User: The target is a DUF465 domain-containing protein from Robiginitomaculaceae.

Target sequence: MSDDHSSDLPNVANDEAAEPSREELEALLEKLRLEHRRVDLEIDALIETGVSDVLKIRRMKKIKLSMKDQIVYLENQLTPDIIA

Starting nanobody, numbered sequentially along the chain: EVQLLESGGGEVQPGGSLRLSCAASGFTVDRTELSWYRQAPGKQREWVSTIDINDIEVYAESVKGRFTISRDNAKNTLYLQMSSLRAEDTAVYYCAKGPDPDPDGPVFVFNYPYWGQGTLVTVKP

Predicted starting complex, target first:
């Protein structure tokens, strides 16, 4: 169907893996949603207990943002009206 | 520079266990998307398990409950602990690494530009 578009470098397996499987995407999305909620609760607990480690809380907030970015990406890949 | 070297494969009886190792060089395994895939003779490559940049572990349904992915940052090594092995688990197992993260760039997951050479696991019938 689609033709080779003239790569000079033979990739060993010539990747067709531009599109991950639905099983891969769904598995990670399900876990990310759960872990995003768990990290959120853990941040709240650290703040409420008065833990003074501001750097730990900031690192956890960055992890939470990273999870949100992955969630948005995966939701877009699984939404049929974007990919078809 | 980026290199992945699998080891720990071998022959095992049904119900047995093996631990596969993937020694990494040229990058740190910490906060890196890493996966195990397998390929049986005459079949397409099959996803087995992924540990993502935030240590979230996901598994294919065919191995869930039997396999555990993990990493040891001190040894810079990815592991796959396999138990309750079955004949259908016979395959060459590969580890794979996602692209380097770019905090200002787009997010990609399940994209693997780097692969190891593989280690053979044979589960005798």
């Amino acid at each position: 169907m689609s033709d080779d578009h003239s790569s000079d470098l033979p990739n060993v397996a010539n990747d067709e893996a531009a599109e991950p499987s639905r099983e891969e995407l769904e598995a990670l999305l399900e876990k990310l949603r759960l872990e995003h909620r768990r990290v959120d609760l853990e941040i709240d607990a650290l703040i409420e207990t008065g833990v003074s480690d501001v750097l730990k809380i900031r690192r956890m907030k960055k992890i939470k943002l990273s999870m949100k970015d992955q969630i948005v990406y995966l939701e877009n890949q699984l939404t049929p009206d974007i990919i078809a | 520079e980026v290199q992945l070297l699998e080891s720990g494969g071998g022959e095992v009886q049904p119900g047995g266990s093996l631990r596969l190792s993937c020694a990494a060089s040229g990058f740190t395994v910490d906060r890196t998307e890493l996966s195990w895939y397998r390929q049986a003779p005459g079949k397409q490559r099959e996803w087995v398990s992924t540990i993502d940049i935030n240590d979230i572990e996901v598994y294919a349904e065919s191995v869930k409950g039997r396999f555990t992915i993990s990493r040891d940052n001190a040894k810079n090594t990815l592991y796959l602990q396999m138990s309750s092995l079955r004949a259908e688990d016979t395959a060459v197992y590969y580890c794979a690494k996602g692209p380097d993260p770019d905090p200002d760039g787009p997010v990609f997951v399940f994209n693997y530009p780097y692969w190891g050479q593989g280690t053979l696991v044979t589960v005798k019938p």

All structures and binding outcomes here are predictions, with no measurements behind them.

What does Asp52Gly do to the binder?

Advisor: Asp52, in CDR2, rests against target Leu28 and hydrogen-bonds to target Gln70. Changing it to glycine is predicted to weaken binding. The mutant cannot be placed reliably on the target, perhaps because glycine gives up the side chain and loosens the loop. The starting design remains the running best.

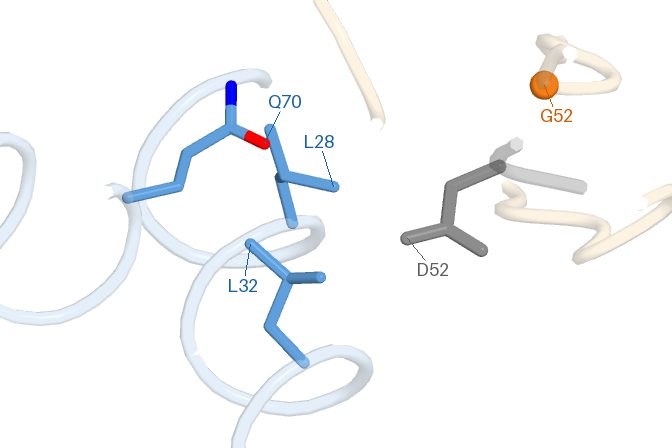
Asp52Gly near target Leu28, Leu32 and Gln70, with the old side chain in gray, the new residue in orange and target residues in blue. Throughout, dashed lines are the polar contacts of just the one model drawn; only those that persist from model to model count as bonds in the text.

User: What about Arg31Tyr?

Advisor: Arg31, in CDR1, only grazes target Ile63. Tyrosine brings a large predicted loss and is not kept. No dependable binding pose emerges, so contacts cannot explain the result, though a rigid ring may fit poorly where a flexible chain could bend aside.

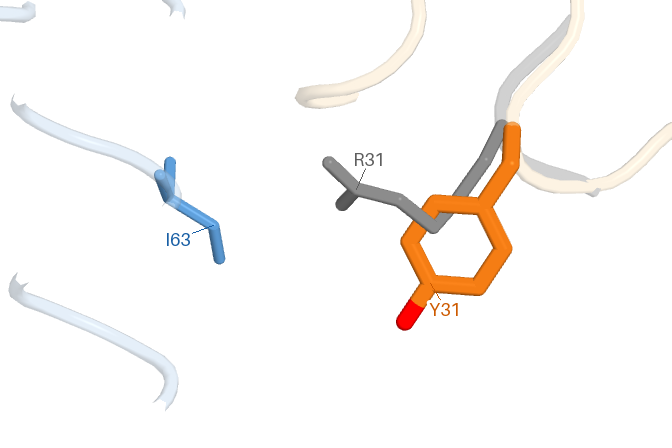
Arg31Tyr overlaid on the earlier design's pose, beside target Ile63.

User: How does Asp52Ile fare?

Advisor: This again replaces the aspartate that meets target Leu28 and Gln70. The mutant outperforms the start by a wide margin in silico and becomes the running best. Ile52 gives up the hydrogen bond and lies against target Leu28 and Leu32, a nonpolar helix surface that probably suits a branched hydrocarbon better than either a carboxylate or glycine.

The binder also shifts. Its framework Arg45 and Trp47 form backbone-to-backbone hydrogen bonds with target Ala18, and its Gln44 meets target Glu16. Binder Tyr37 loses its hydrogen bond to target Glu24, while binder Trp47 and Val58 leave target Glu23 and Ala27, respectively. Some of the gain may come from this rearrangement.

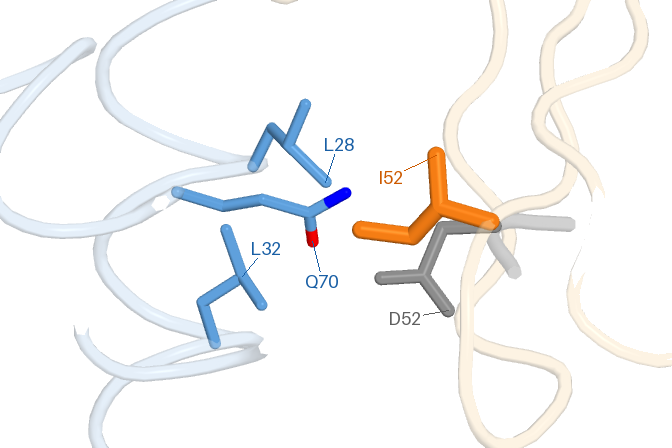
Asp52Ile with target Leu28, Leu32 and Gln70.

User: With Ile52 in place, what does Ile53Thr do?

Advisor: Ile53 of CDR2, which began against target Gln70, now leans on target Ile63. Threonine is predicted to weaken binding sharply, so isoleucine stays. The mutant's placement is uncertain, but a smaller, more polar side chain plausibly makes a poor partner for the target's isoleucine.

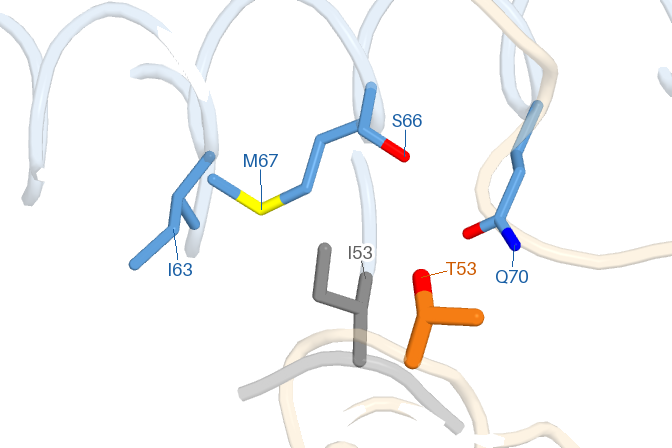
Ile53Thr overlaid on the earlier design's pose, with target Ile63, Ser66, Met67 and Gln70.

User: And Asn111His?

Advisor: Asn111, in CDR3, has no consistent partner on the target. The mutation leaves predicted binding about the same and is not carried forward. His111 reaches Leu9 in a target loop, and binder Tyr37 picks up target Ala17. These added contacts may be too peripheral to matter.

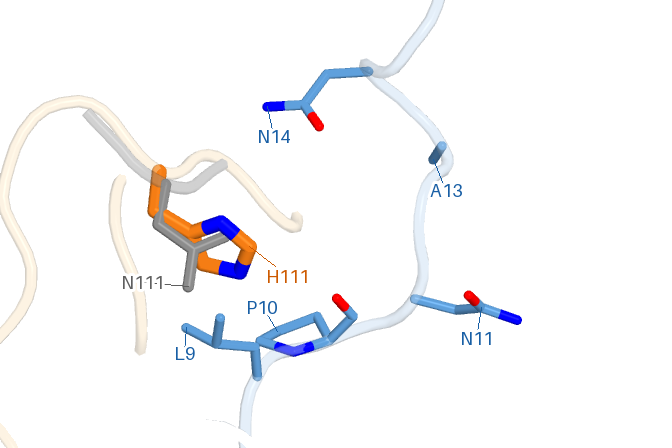
Asn111His with target Leu9, Pro10, Asn11, Ala13 and Asn14.

User: What happens with Phe108Tyr?

Advisor: Phe108, in CDR3, sits against target Tyr73. The mutant underperforms the running best in silico and is set aside. Tyr108 touches the same target residue, so the contacts do not reveal why the added hydroxyl costs anything.

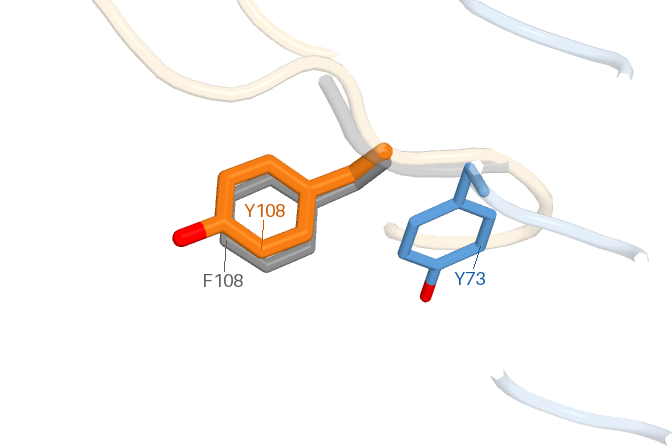
Phe108Tyr beside target Tyr73.

User: How about Glu57Thr?

Advisor: Glu57, in CDR2, hydrogen-bonds through its backbone to target Lys31. Threonine is predicted to strengthen binding, and it joins Ile52 in the running best. The backbone bond persists, and no new contact accounts for the gain. Threonine's branched side chain might steady an extended backbone, or removing a negative charge might help against a target that is acidic overall.

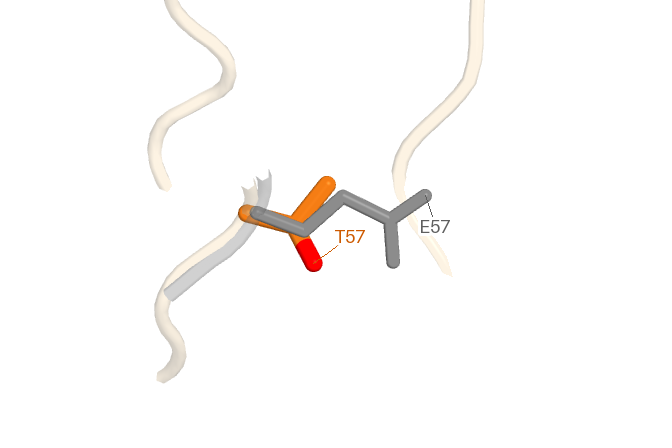
Glu57Thr, with no target residue near enough to draw.

User: What does Val109Leu change?

Advisor: Val109, in CDR3, nestles against Gln70, Tyr73 and Leu74 on a target helix. Leucine gives a predicted gain, making this mutant the running best. Leu109 keeps those partners and adds a backbone hydrogen bond to target Tyr73. The longer nonpolar side chain probably fills the site more fully and settles the loop where that bond can form.

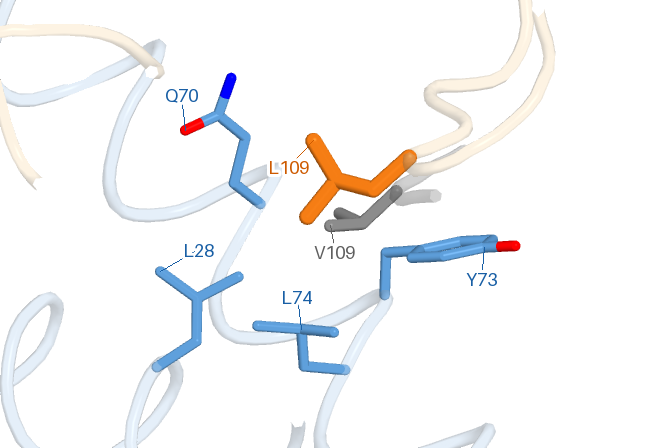
Val109Leu with target Leu28, Gln70, Tyr73 and Leu74.

User: What if Phe108Glu puts a charge next door?

Advisor: The ring being replaced lies against target Tyr73. The mutation is predicted to be harmless but no improvement, so Phe108 stays. Glu108 still touches that tyrosine, suggesting that the contact does not require an aromatic side chain.

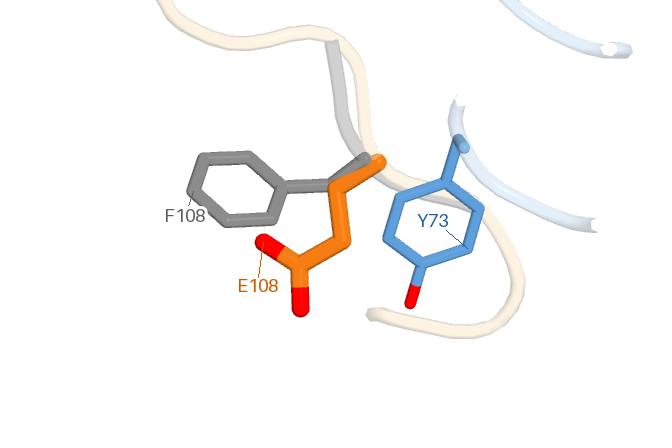
Phe108Glu beside target Tyr73.

User: How does Ile53His compare with the running best?

Advisor: Binder Ile53 makes a nonpolar contact with target Ile63. Histidine is predicted to be very harmful and is dropped. His53 instead hydrogen-bonds to target Ser66 and Gln70 and presses against target Met67 and Gln70. Meanwhile, binder Trp47, Ile52 and Val58 lose touch with target Glu19, Leu28 and Glu24, respectively. The new polar bonds apparently cannot repay the disturbed packing. Together with the threonine mutant, this points to a preference for an aliphatic side chain here.

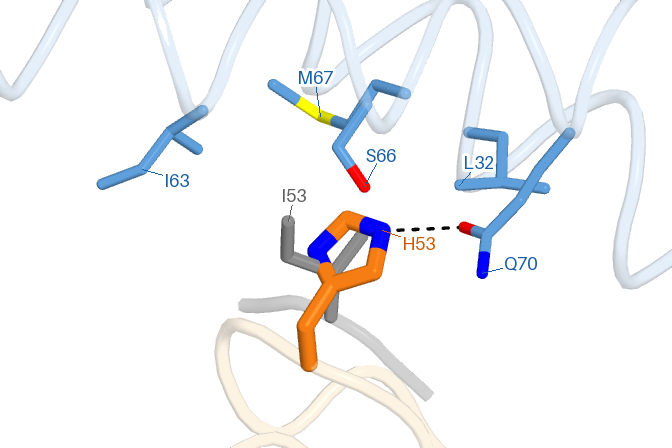
Ile53His with target Leu32, Ile63, Ser66, Met67 and Gln70.

User: What is the effect of Tyr59Phe?

Advisor: Tyr59, in CDR2, just brushes target Glu24. Predicted binding is essentially unchanged, and tyrosine is retained. Phe59 makes the same faint contact, so the hydroxyl seems to contribute little.

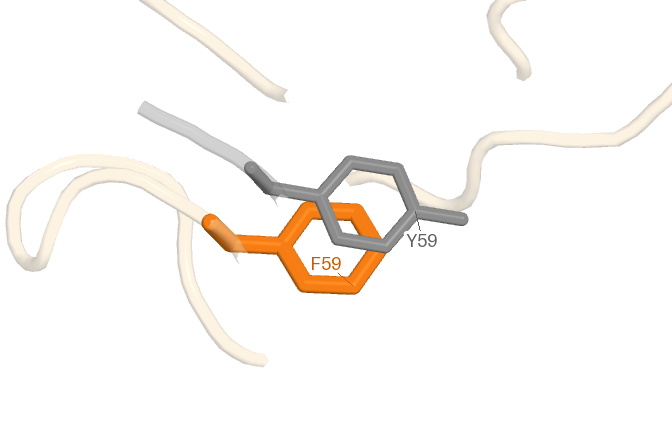
Tyr59Phe, with no target residue within drawing range.

User: And Phe108Gln?

Advisor: This swaps the binder ring beside target Tyr73 for a neutral amide. The mutant is level with the running best in silico and does not replace it. Gln108 maintains the tyrosine contact, while binder Trp47 loses its contact with target Glu19 at no evident cost. Again the ring looks dispensable.

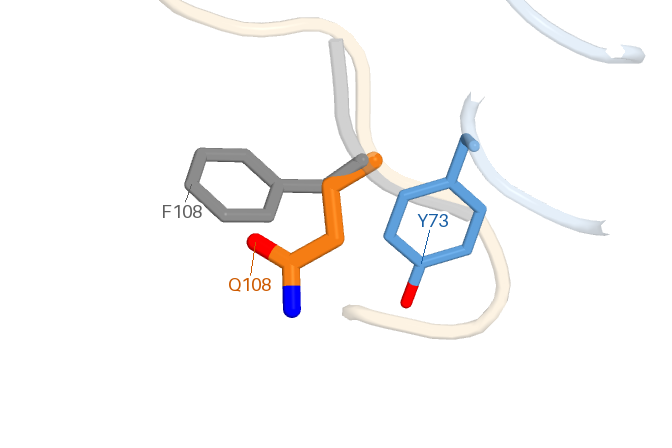
Phe108Gln beside target Tyr73.

User: What comes of Asn54Gln?

Advisor: In the running best, Asn54 of CDR2 lies against target Glu35 and hydrogen-bonds to it. Lengthening the side chain is predicted to be neutral, so asparagine stays. Gln54 preserves those interactions and also reaches target Ile63 and Met67. The cost of ordering a more flexible chain may cancel the benefit of that reach.

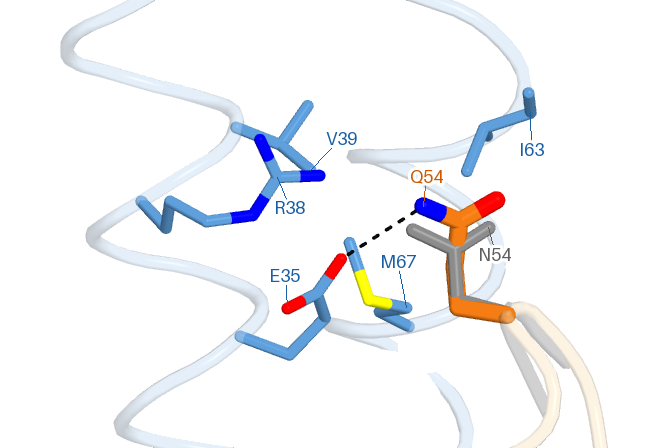
Asn54Gln with target Glu35, Arg38, Val39, Ile63 and Met67.

User: How does Tyr59His do?

Advisor: Binder Tyr59 has only its glancing contact with target Glu24. There is no clear predicted gain or loss, and the running best stands. His59 stays just as marginal, although binder Phe108 parts from target Tyr73. Position 59 probably lies too far toward the rim for the type of ring to matter.

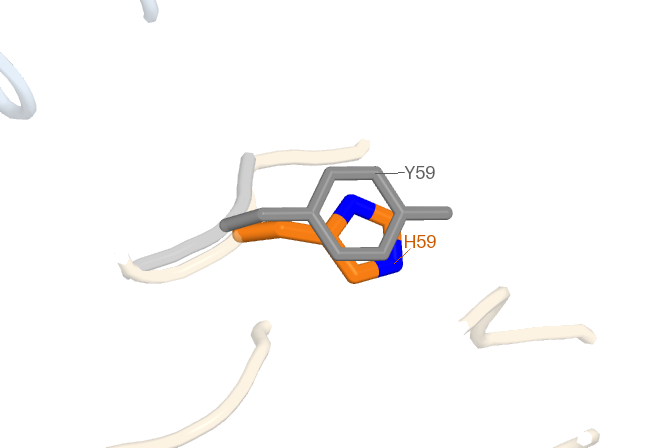
Tyr59His, with no target residue close enough to show.

User: What about a positive charge, with Phe108Lys?

Advisor: Binder Phe108 has target Tyr73 as its partner. Lysine performs about equally in silico and is not adopted. Lys108 also lies along the tyrosine. Acidic, neutral and basic chains are thus all tolerated, suggesting a partly exposed position. Flexible chains may turn their polar tips toward water in a way that the rigid Tyr108 cannot, but that is conjecture.

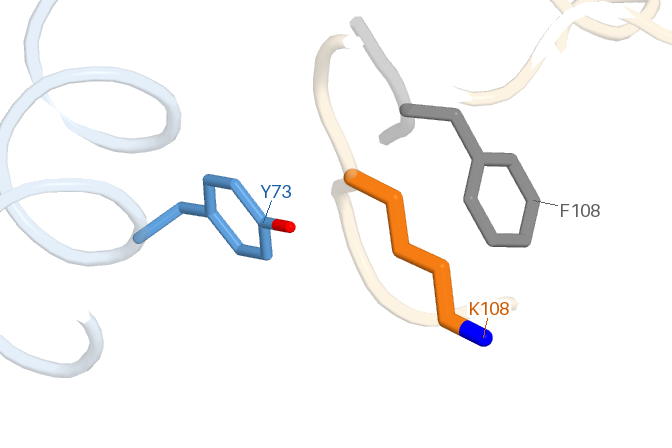
Phe108Lys beside target Tyr73.

User: What does Leu109Gln do?

Advisor: Binder Leu109 contacts target Gln70, Tyr73 and Leu74, with a backbone hydrogen bond to that tyrosine. Glutamine causes a large predicted loss, so leucine is kept. Gln109 still touches target Tyr73 but loses the other partners and the bond.

Elsewhere, binder Arg31, Trp47 and Ile52 separate from target Ile63, Glu19 and Leu28, respectively, while binder Asn54 meets target Ile63 and binder Phe108 meets target Leu28. With leucine ahead of valine and glutamine far behind leucine, the site appears to need nonpolar bulk, which may also help seat the rest of the interface.

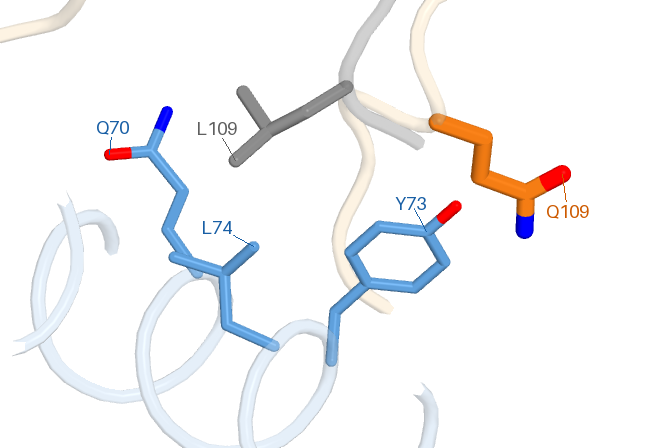
Leu109Gln with target Gln70, Tyr73 and Leu74.

User: How does Arg31Met turn out?

Advisor: In the current pose, binder Arg31 rests against target Ile63. Methionine is predicted to make little difference, and arginine remains. Met31 holds the same contact, so a slender, flexible chain probably matters more than the charge. That fits the predicted loss with tyrosine, although that mutation is made in the starting design, which sits differently.

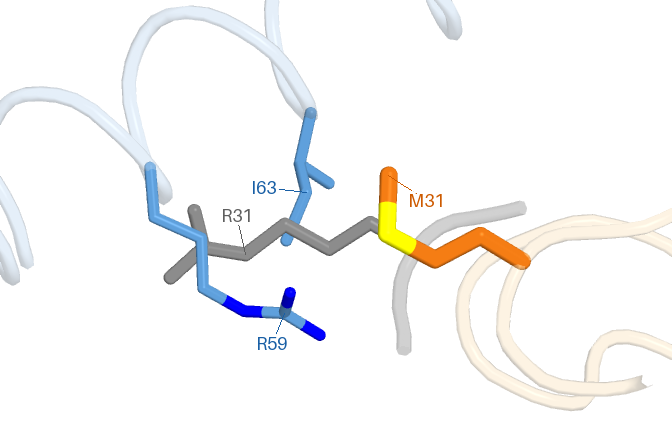
Arg31Met with target Arg59 and Ile63.

User: And Phe110Tyr?

Advisor: Phe110, in CDR3, tucks against target Pro20, Leu25 and Leu28. The mutant underperforms severely in silico and is discarded. Tyr110 leaves that nonpolar patch and hydrogen-bonds to target Gln77, and the binder shifts.

Binder Leu109 moves onto target Pro20 and Leu25, giving up target Gln70 and its backbone bond to target Tyr73. Binder Pro106 now meets that tyrosine, while binder Val107 loses target Asp69. The patch likely cannot accommodate a buried hydroxyl, forcing the loop into a less favorable arrangement.

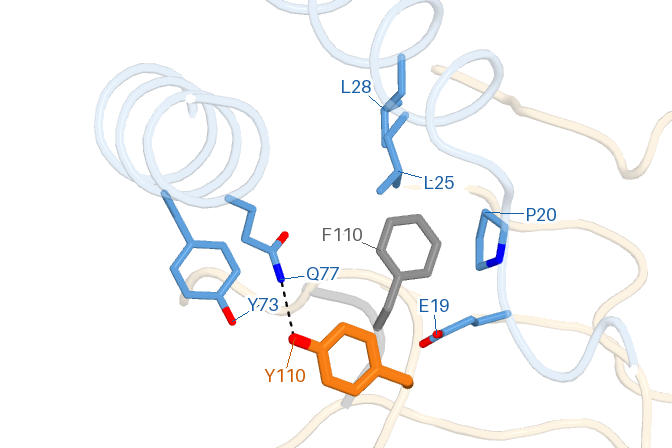
Phe110Tyr with target Glu19, Pro20, Leu25, Leu28, Tyr73 and Gln77.

User: Which design comes out best overall?

Advisor: The one carrying Asp52Ile, Glu57Thr and Val109Leu. It far outperforms the start in silico, and its interface is modelled with confidence.

Its sequence: EVQLLESGGGEVQPGGSLRLSCAASGFTVDRTELSWYRQAPGKQREWVSTIIINDITVYAESVKGRFTISRDNAKNTLYLQMSSLRAEDTAVYYCAKGPDPDPDGPVFLFNYPYWGQGTLVTVKP

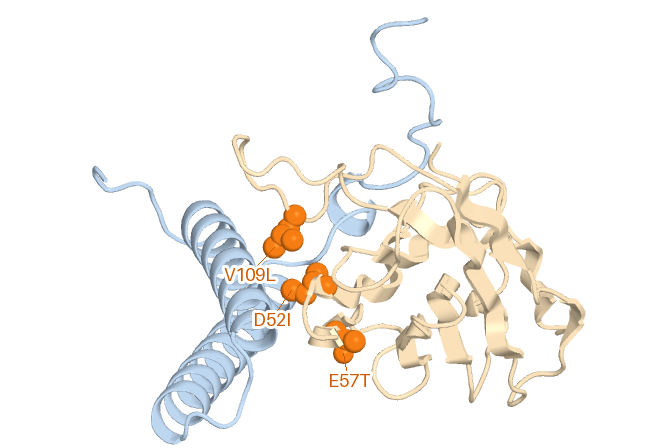
The whole final complex, with the target in pale blue, the binder in pale orange and the side chains that differ from the start as orange spheres.

User: What does this target want from a binder?

Advisor: The predictions favor well-fitted nonpolar side chains against the target's helices. In the binder's CDR2, that means Ile52 on target Leu28 and Leu32, and Ile53 on target Ile63. In CDR3, it means Leu109 against target Gln70, Tyr73 and Leu74, and Phe110 against target Pro20, Leu25 and Leu28.

Modelled hydrogen bonds surround this core: binder Asn54 to target Glu35, and the backbone of binder Thr57 to target Lys31, with threonine favored over glutamate. Binder Tyr37, Trp47, Ile56, Val58, Glu61 and Val107 also meet the target, but no mutant tests their preferences.

There is predicted latitude in the binder for methionine at 31, glutamine at 54, phenylalanine or histidine at 59, flexible polar chains at 108 and histidine at 111. The predictions argue against glycine or aspartate at 52, polar replacements at 53 and 109, and tyrosine at 31, 108 or 110. Above all, they favor preserving the nonpolar core over trading its contacts for new hydrogen bonds.